Designing a minibinder against a Cryobacterium DUF3168 protein

The target is a DUF3168 domain-containing protein from an unclassified Cryobacterium, and the sequence shown may be just one domain of it.

Target: MESGWPLRKHTTWLKSRIQSISTLASSTFVTTAPANTPLPYVLIHPSDGTDVSDRLAGPSAVQNPRWVIHSVGSTYDQCAWAAEQVKAVLIVAGLGVTPTITGERAGRVWYSVPQPVQTDDDVTPPLVFHTSECGFESTLTA

Starting binder, 73 residues: SEEEYRRLLREAREIRSVDLFAHNLGDRVRYFIYARFRDGGSQQLRVVGEDTPEAREEMRRMYEELKRAMRAQ

Folding the sequences together gives this model.
């Protein structure tokens, strides 16, 4: 049940990792950005659900936090630039980084792009956004 | 669209997780219902609404209906 939902310390790690990119340090938000936030910006969405298979697998010391990340721009190039910066701090030299989480031993971050870049044509000027997912497995340490 | 939402309801047993997201667009909000399937696929429904309690409640109701459908299976 609870193994798929990020704890606050997990999301803090992810936000801090993305904020290490100086050009995104003030443009990275969890769940919502203020209205009229200058582009580009990055939104980190914790996974809201415990799926049925996590609960049916039974209780575990293993945790599997996951997030959806929206990178938002005014053009494809701006959107793609932001998304590339995010990926670059999560996947280094072809391998996911290993998060540093107090009291846990984390595996490498996994990363995927499950959706094409999309445009919100319903607004003026249009917004362009990229959708990626990431997560990692971790266990409590003694 | 409503057809895409009804399709998600019919496929609820194949859904691993569902999330509800919102982007502020000023006077509007872009809502997302994000479904991750057990086979690794995903679907992202997008709905633009006014920034009103009624629109937020409708989106929350849709999200909760999906959650219930996932649990019923």
């Amino acid at each position: 049940m609870e193994s798929g939902w990020p704890l606050r310390k997990h999301t803090t790690w992810l936000k801090s990792r993305i904020q290490s990119i100086s050009t995104l340090a003030s443009s990275t938000f969890v769940t919502t950005a203020p209205a009229n936030t200058p582009l580009p910006y990055v939104l980190i969405h914790p996974s809201d659900g415990t799926d049925v298979s996590d609960r049916l697998a039974g209780p575990s010391a293993v945790q599997n936090p996951r997030w959806v990340i929206h990178s938002v721009g005014s053009t494809y190039d701006q959107c793609a630039w932001a998304a590339e910066q995010v990926k670059a701090v999560l996947i280094v030299a072809g391998l996911g980084v290993t998060p540093t989480i107090t009291g846990e031993r984390a595996g490498r971050v996994w990363y995927s792009v499950p959706q094409p870049v999309q445009t919100d044509d319903d607004v003026t000027p249009p917004l362009v956004f990229h959708t990626s997912e990431c997560g990692f497995e971790s266990t409590l340490t003694a | 669209s409503e057809e895409e939402y009804r399709r998600l309801l019919r496929e609820a047993r194949e859904i691993r997780s569902v999330d509800l997201f919102a982007h502020n667009l000023g006077d509007r909000v872009r809502y997302f219902i994000y479904a991750r399937f057990r086979d690794g696929g995903s679907q992202q429904l997008r709905v633009v609404g006014e920034d009103t309690p009624e629109a937020r409640e409708e989106m929350r109701r849709m999200y909760e209906e999906l959650k219930r459908a996932m649990r019923a299976q």

The site is a face of target strands and adjoining loops. Target H45, V68, H70 and F129 offer rings and nonpolar surface, Q115, Q118 and T131 offer hydrogen bonds, and R66, D120, D122 and E133 carry charge. The binder meets it with three strands. Below, target residues are always labelled as such, and all others are the binder's.

Nothing here is measured: every structure and outcome comes from computational prediction. Each mutant is made from the running best, initially the starting binder, and compared with it.

1. What does F21→N + R36→H do, on the binder's first and second strands? Result: It is predicted to bind far worse. F21 had rested against target H45 and V68, and R36 had formed a salt bridge with target E133. The mutant cannot be placed reliably, so loss of that packing or charge pairing is only an inferred cause. The starting binder stays.

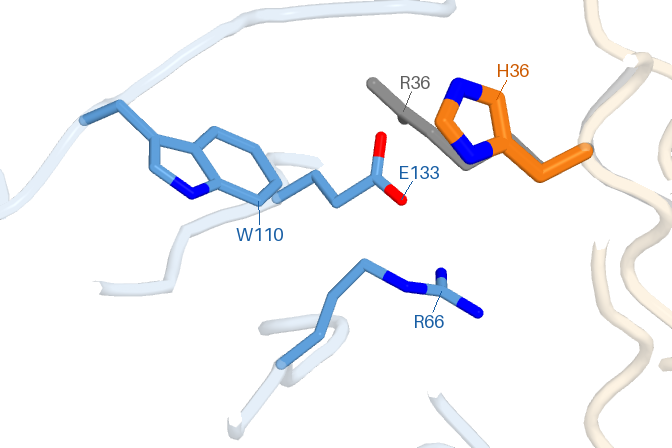
R36→H near target R66 and E133, with the old side chain gray, the new one orange and target residues blue. Each close-up shows one of several predicted models, with close polar atoms joined by dashes; the text goes by what most predictions agree on, which may be fewer bonds.

2. How does F21→V + Y34→K fare, on the same two strands? Result: Predicted binding is greatly reduced. Both original rings had covered target V68, and Y34 had also hydrogen-bonded to target E133. No trustworthy bound arrangement emerges, but a small valine and a flexible lysine are plausibly poor substitutes for that aromatic surface.

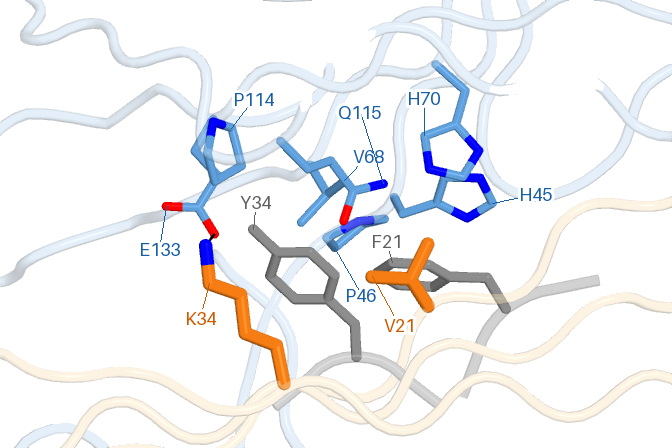
F21→V + Y34→K with target H45, V68, H70 and E133.

3. What about S42→A + V48→L, both on the third strand? Result: This mutant is predicted to bind better. A42 gives up serine's side-chain hydrogen bond to target Q115, keeps the backbone one and settles against target P114. Where V48 only grazed target D122, the longer leucine lies against target D122 and V123. Added nonpolar contact at either position could explain the gain, as could the new contacts of H23 with target H45 and F129. Both mutations enter the running best.

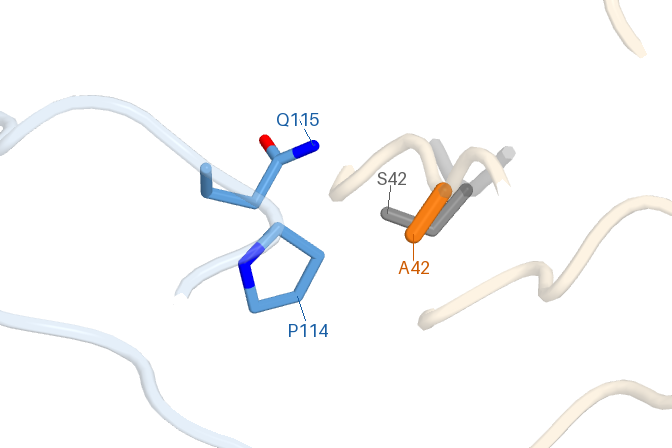
S42→A beside target P114 and Q115.

4. What follows from F21→Y + R30→S, on the first and second strands? Result: The mutant ranks far worse. Y21 keeps the ring's packing and adds a hydrogen bond to target H70. Serine, however, replaces the salt bridges from R30 to target D120 and D122 with a hydrogen bond to target D120. Losing the positive charge is a likely cost, though the tyrosine may contribute.

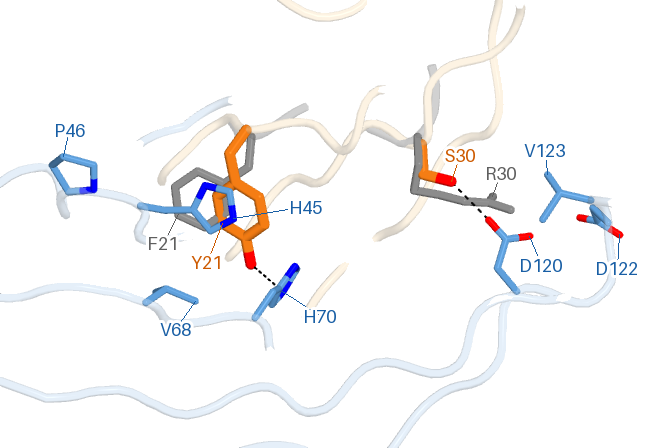
F21→Y + R30→S with target H45, V68, H70, D120 and D122.

5. How does the design respond to H23→K + R30→H, again on the first and second strands? Result: It is expected to be a much weaker binder. H23 had hydrogen-bonded to target H45 and H70 and touched target L43 and F129. The mutant's placement is too uncertain to read contacts from. Chemically, lysine lacks the ring that filled this spot, while histidine is shorter than R30 and mostly uncharged.

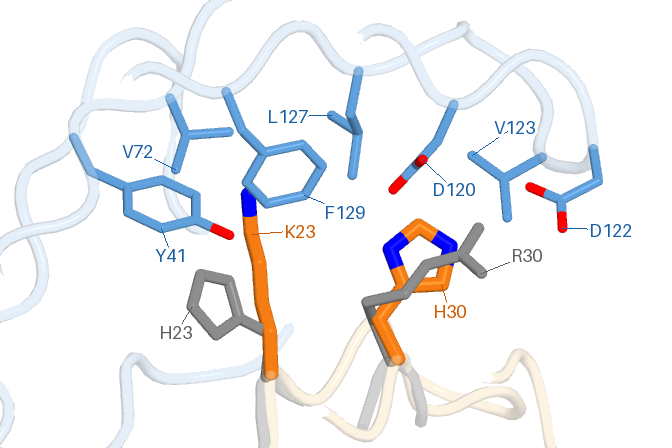
H23→K + R30→H, laid onto the earlier design's pose, near target Y41, D120, D122 and F129.

6. What is the effect of R28→M + F32→L, both on the second strand? Result: Predicted binding is reduced. R28 had only brushed target D122, and methionine finds no lasting partner. L32 still meets target F129 but loses the phenylalanine's contact with target H70, suggesting that a broad ring spans those residues better than a branched chain.

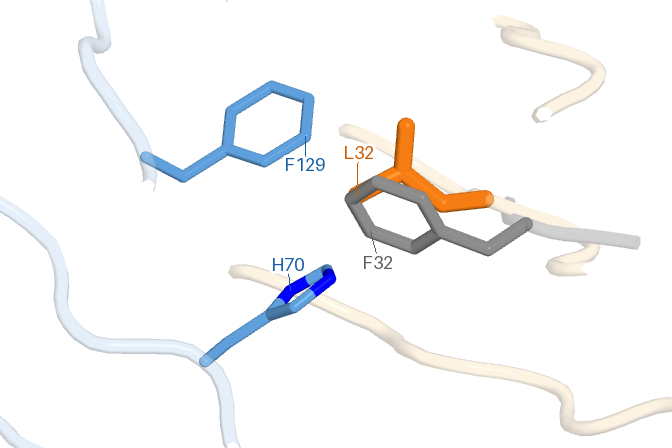
F32→L beside target H70 and F129.

7. Where does S17→D + F21→W, on the first strand, rank? Result: It ranks worse. D17 gains a salt bridge to target R66, where serine had skimmed target D48 and G49. W21 extends the ring's packing to target H70. Meanwhile Y34 loses its hydrogen bond to target E133, and Q44 its contact with target Q115. The bulkier ring may unsettle its neighbours, but the contacts give no clear explanation.

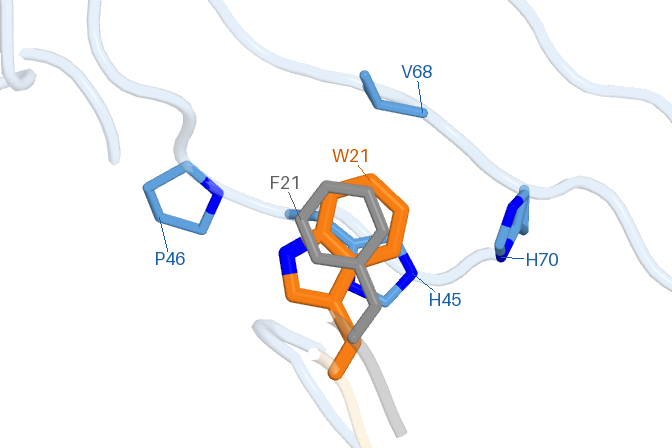
F21→W with target H45, P46, V68 and H70.

8. What happens with R30→K + L48→N, on the second and third strands? Result: The mutant is predicted to bind worse. Lysine preserves the salt bridges to target D120 and D122. Asparagine hydrogen-bonds to target D122 but gives up leucine's packing there and against target V123, which makes position 48 the likelier source of the loss.

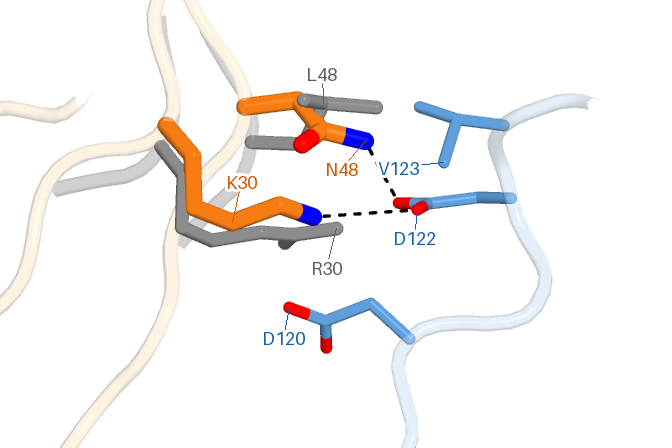
R30→K + L48→N beside target D120, D122 and V123.

9. How does F21→K + R46→D, on the first and third strands, compare? Result: A much weaker binder is expected. F21 had covered target H45 and V68, while R46 had leaned on target Q118 and paired with target D120. No dependable complex is predicted. Plausibly, lysine brings charge onto a partly nonpolar patch, and aspartate turns an attraction into repulsion.

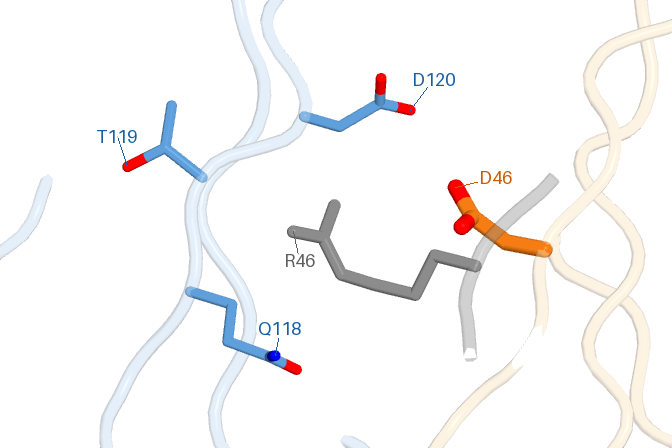
R46→D near target Q118, T119 and D120.

10. What comes of D19→A + Q44→M, also on the first and third strands? Result: Predicted binding is sharply reduced. Alanine touches target H45 but cannot make the hydrogen bonds of D19 to target S47 and the backbone of target D48. Methionine rests on target T131, without glutamine's hydrogen bonds to target H70, Q118 and T131. New backbone pairing along the first strand apparently fails to compensate, and this mutant alone cannot apportion the loss.

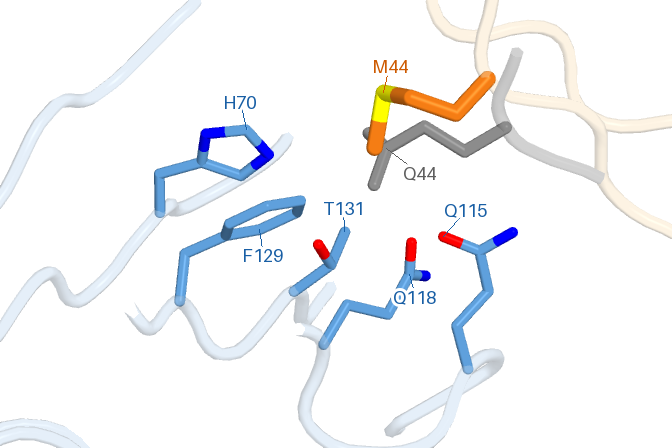
Q44→M among target H70, Q115, Q118 and T131.

11. What does Q44→K + L48→Y do on the third strand? Result: It ranks far worse. K44 hydrogen-bonds to target H70, Q115 and T131, but no longer to target Q118. Y48 hardly reaches target D122 and loses leucine's contact with target V123. The backbone bond from A42 to target Q115 also disappears, so the whole strand may sit less well.

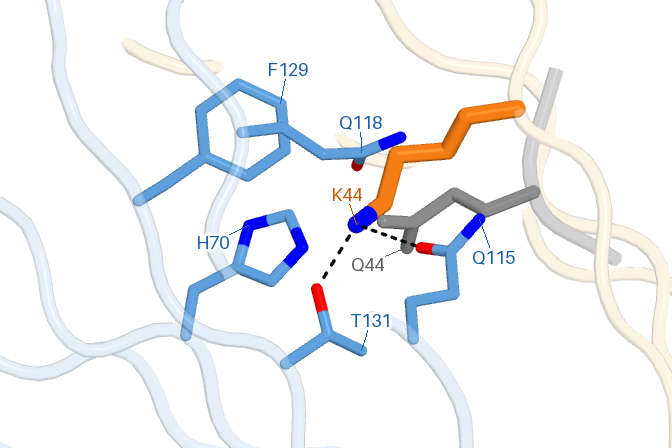
Q44→K with target H70, Q115, Q118, F129 and T131.

12. How does D19→R + A42→V fare, on the first and third strands? Result: Predicted binding is essentially unchanged. Arginine loses aspartate's hydrogen bonds but stays against target S47 and bonds to the backbone of target P46. Valine keeps alanine's contacts and adds packing against target Q115. Tolerance of the charge reversal suggests that hydrogen bonding matters more than charge at position 19. Mutant 3 remains the running best.

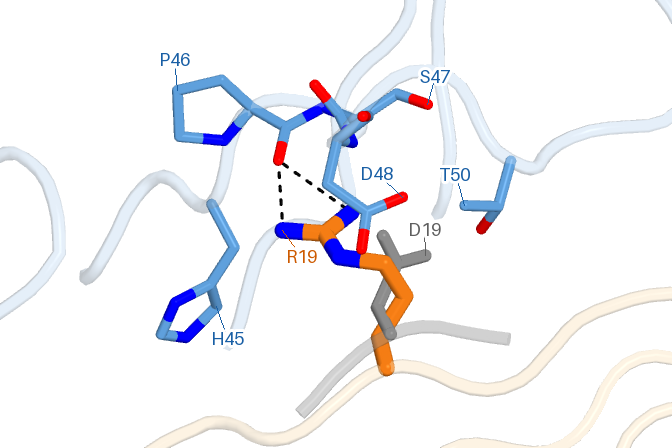
D19→R beside target P46, S47 and D48.

13. What about R16→L + R36→H, on the first and second strands? Result: The mutant ranks about the same and is not kept. Both arginines had been close to the positive target R66. L16 now pairs its backbone with that of target D51, and H36 trades the salt bridge with target E133 for a hydrogen bond to target R66. Relieved repulsion may offset the lost bridge. This also points to F21→N as the main problem in mutant 1, though the backgrounds differ.

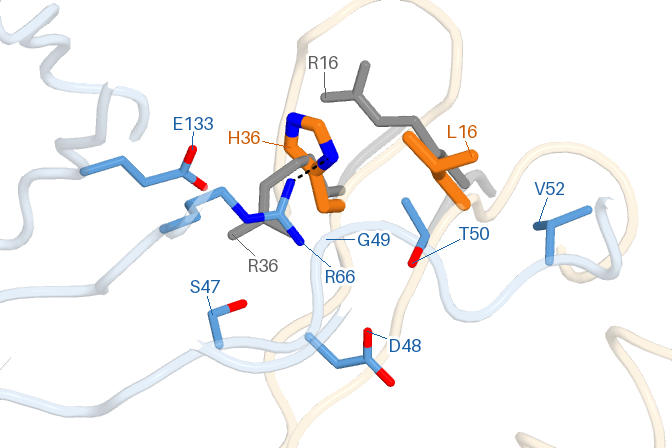
R16→L + R36→H with target T50, V52, R66 and E133.

14. What is the effect of R30→Y + Q43→F, on the second and third strands? Result: This is expected to be a weaker binder. Tyrosine lies against target D120, V123 and L127 but cannot form arginine's salt bridges. Position 43 only grazes target Q115, before and after. The acidic patch seems to prefer a positive partner to extra packing.

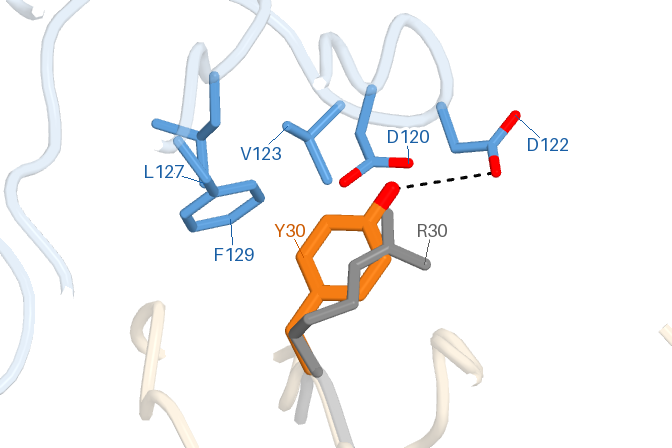
R30→Y among target D120, D122, V123 and L127.

15. What follows from Q44→D + L48→K on the third strand? Result: The mutant is predicted to bind worse. The shorter aspartate hydrogen-bonds to target Q115 in place of target H70, Q118 and T131. Lysine makes no persistent contact where leucine had packed, even with target D122 nearby. Either loss could matter, and an opposite charge in the vicinity does not guarantee a salt bridge.

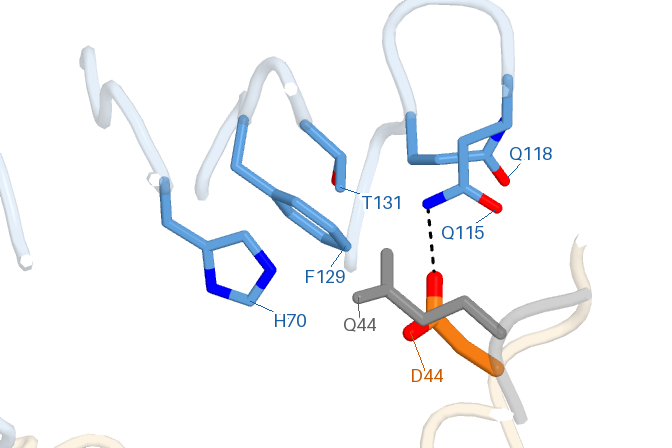
Q44→D with target H70, Q115, Q118 and T131.

16. How do the third-strand neighbours Q43→E + Q44→M behave together? Result: Predicted binding is about level, and the running best stays. E43 remains at the fringe of target Q115, while M44 again exchanges glutamine's hydrogen bonds for packing against target T131. Those bonds therefore seem dispensable here, which casts suspicion on D19→A in mutant 10, unless E43 is masking a cost of methionine.

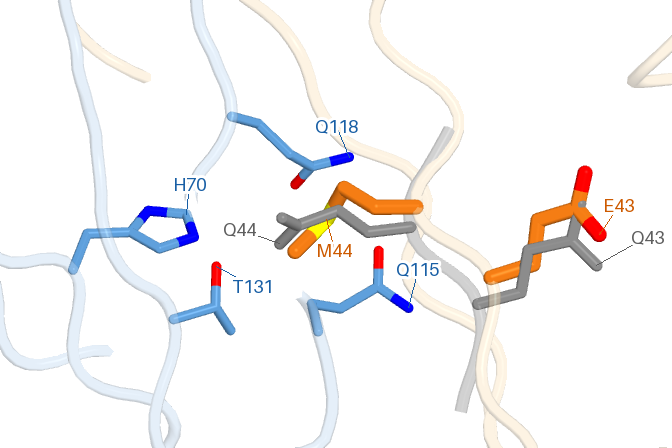
Q43→E + Q44→M near target H70, Q115, Q118 and T131.

17. What happens with Y5→F + Q43→D, on the first helix and third strand? Result: Predicted binding is improved. Position 5 has no lasting target contact in either form, and D43, like glutamine, only brushes target Q115. Elsewhere, R46 takes up contact with target F129 as H23 loses it. The contacts do not explain the gain, and neither mutation can be credited alone. Both are carried into the running best.

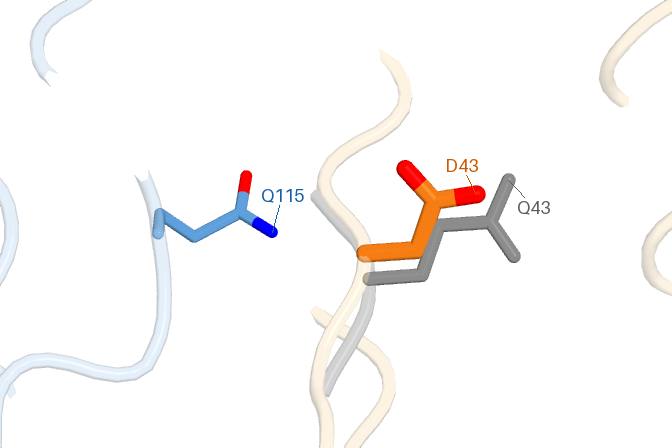
Q43→D beside target Q115.

18. Where does D19→Y + F32→Y, on the first and second strands, rank? Result: It ranks far worse. Y19 spreads over target H45, P46, S47 and V68 but loses aspartate's hydrogen bonds. Y32 keeps contact with target F129 and hydrogen-bonds to target D120, while leaving target H70. The new contacts apparently do not make up for those displaced.

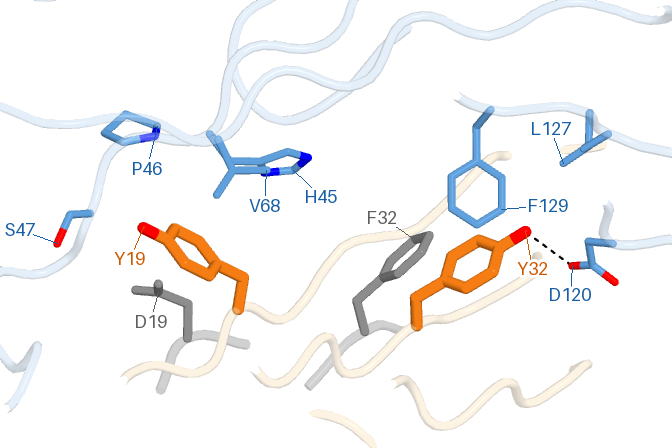
D19→Y + F32→Y with target H45, S47, V68, D120 and F129.

The best design overall is mutant 17, carrying Y5→F + S42→A + Q43→D + V48→L. It is predicted to bind far better than the starting binder, although its modelled interface is only moderately confident.

Final binder: SEEEFRRLLREAREIRSVDLFAHNLGDRVRYFIYARFRDGGADQLRVLGEDTPEAREEMRRMYEELKRAMRAQ

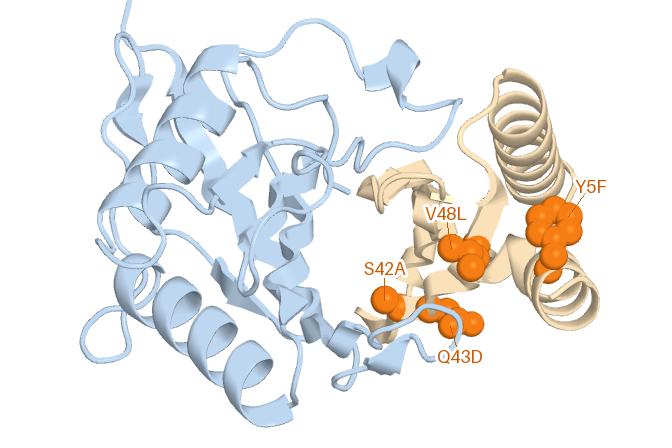
The final complex, with the target pale blue, the binder pale orange and the side chains of Y5→F + S42→A + Q43→D + V48→L as orange spheres.

The predictions favor an aromatic centre, with F21 on target H45 and V68, F32 across target H70 and F129, and H23 hydrogen-bonded to target H45 and H70. Y34 adds cover over target V68. Every mutant altering one of these ranks worse, even with another ring in its place, though each also carries a second mutation.

Around that centre, they favor long positive side chains at positions 30 and 46, facing the acidic patch of target D120 and D122. Leucine suits position 48 beside target V123, and a small nonpolar residue suits position 42 beside target P114. Position 19 appears to want a side chain that hydrogen-bonds to the target backbone. Glutamine fits position 44, with methionine tolerated alongside E43, while positions 16 and 36 seem more permissive. F5 and D43 are favored as a pair, for reasons that remain unclear.

The predictions argue against replacing the central rings, removing positive charge opposite target D120, putting a charge at position 44, or exchanging L48 for a polar or bulky aromatic residue. A new contact should always be weighed against those it displaces.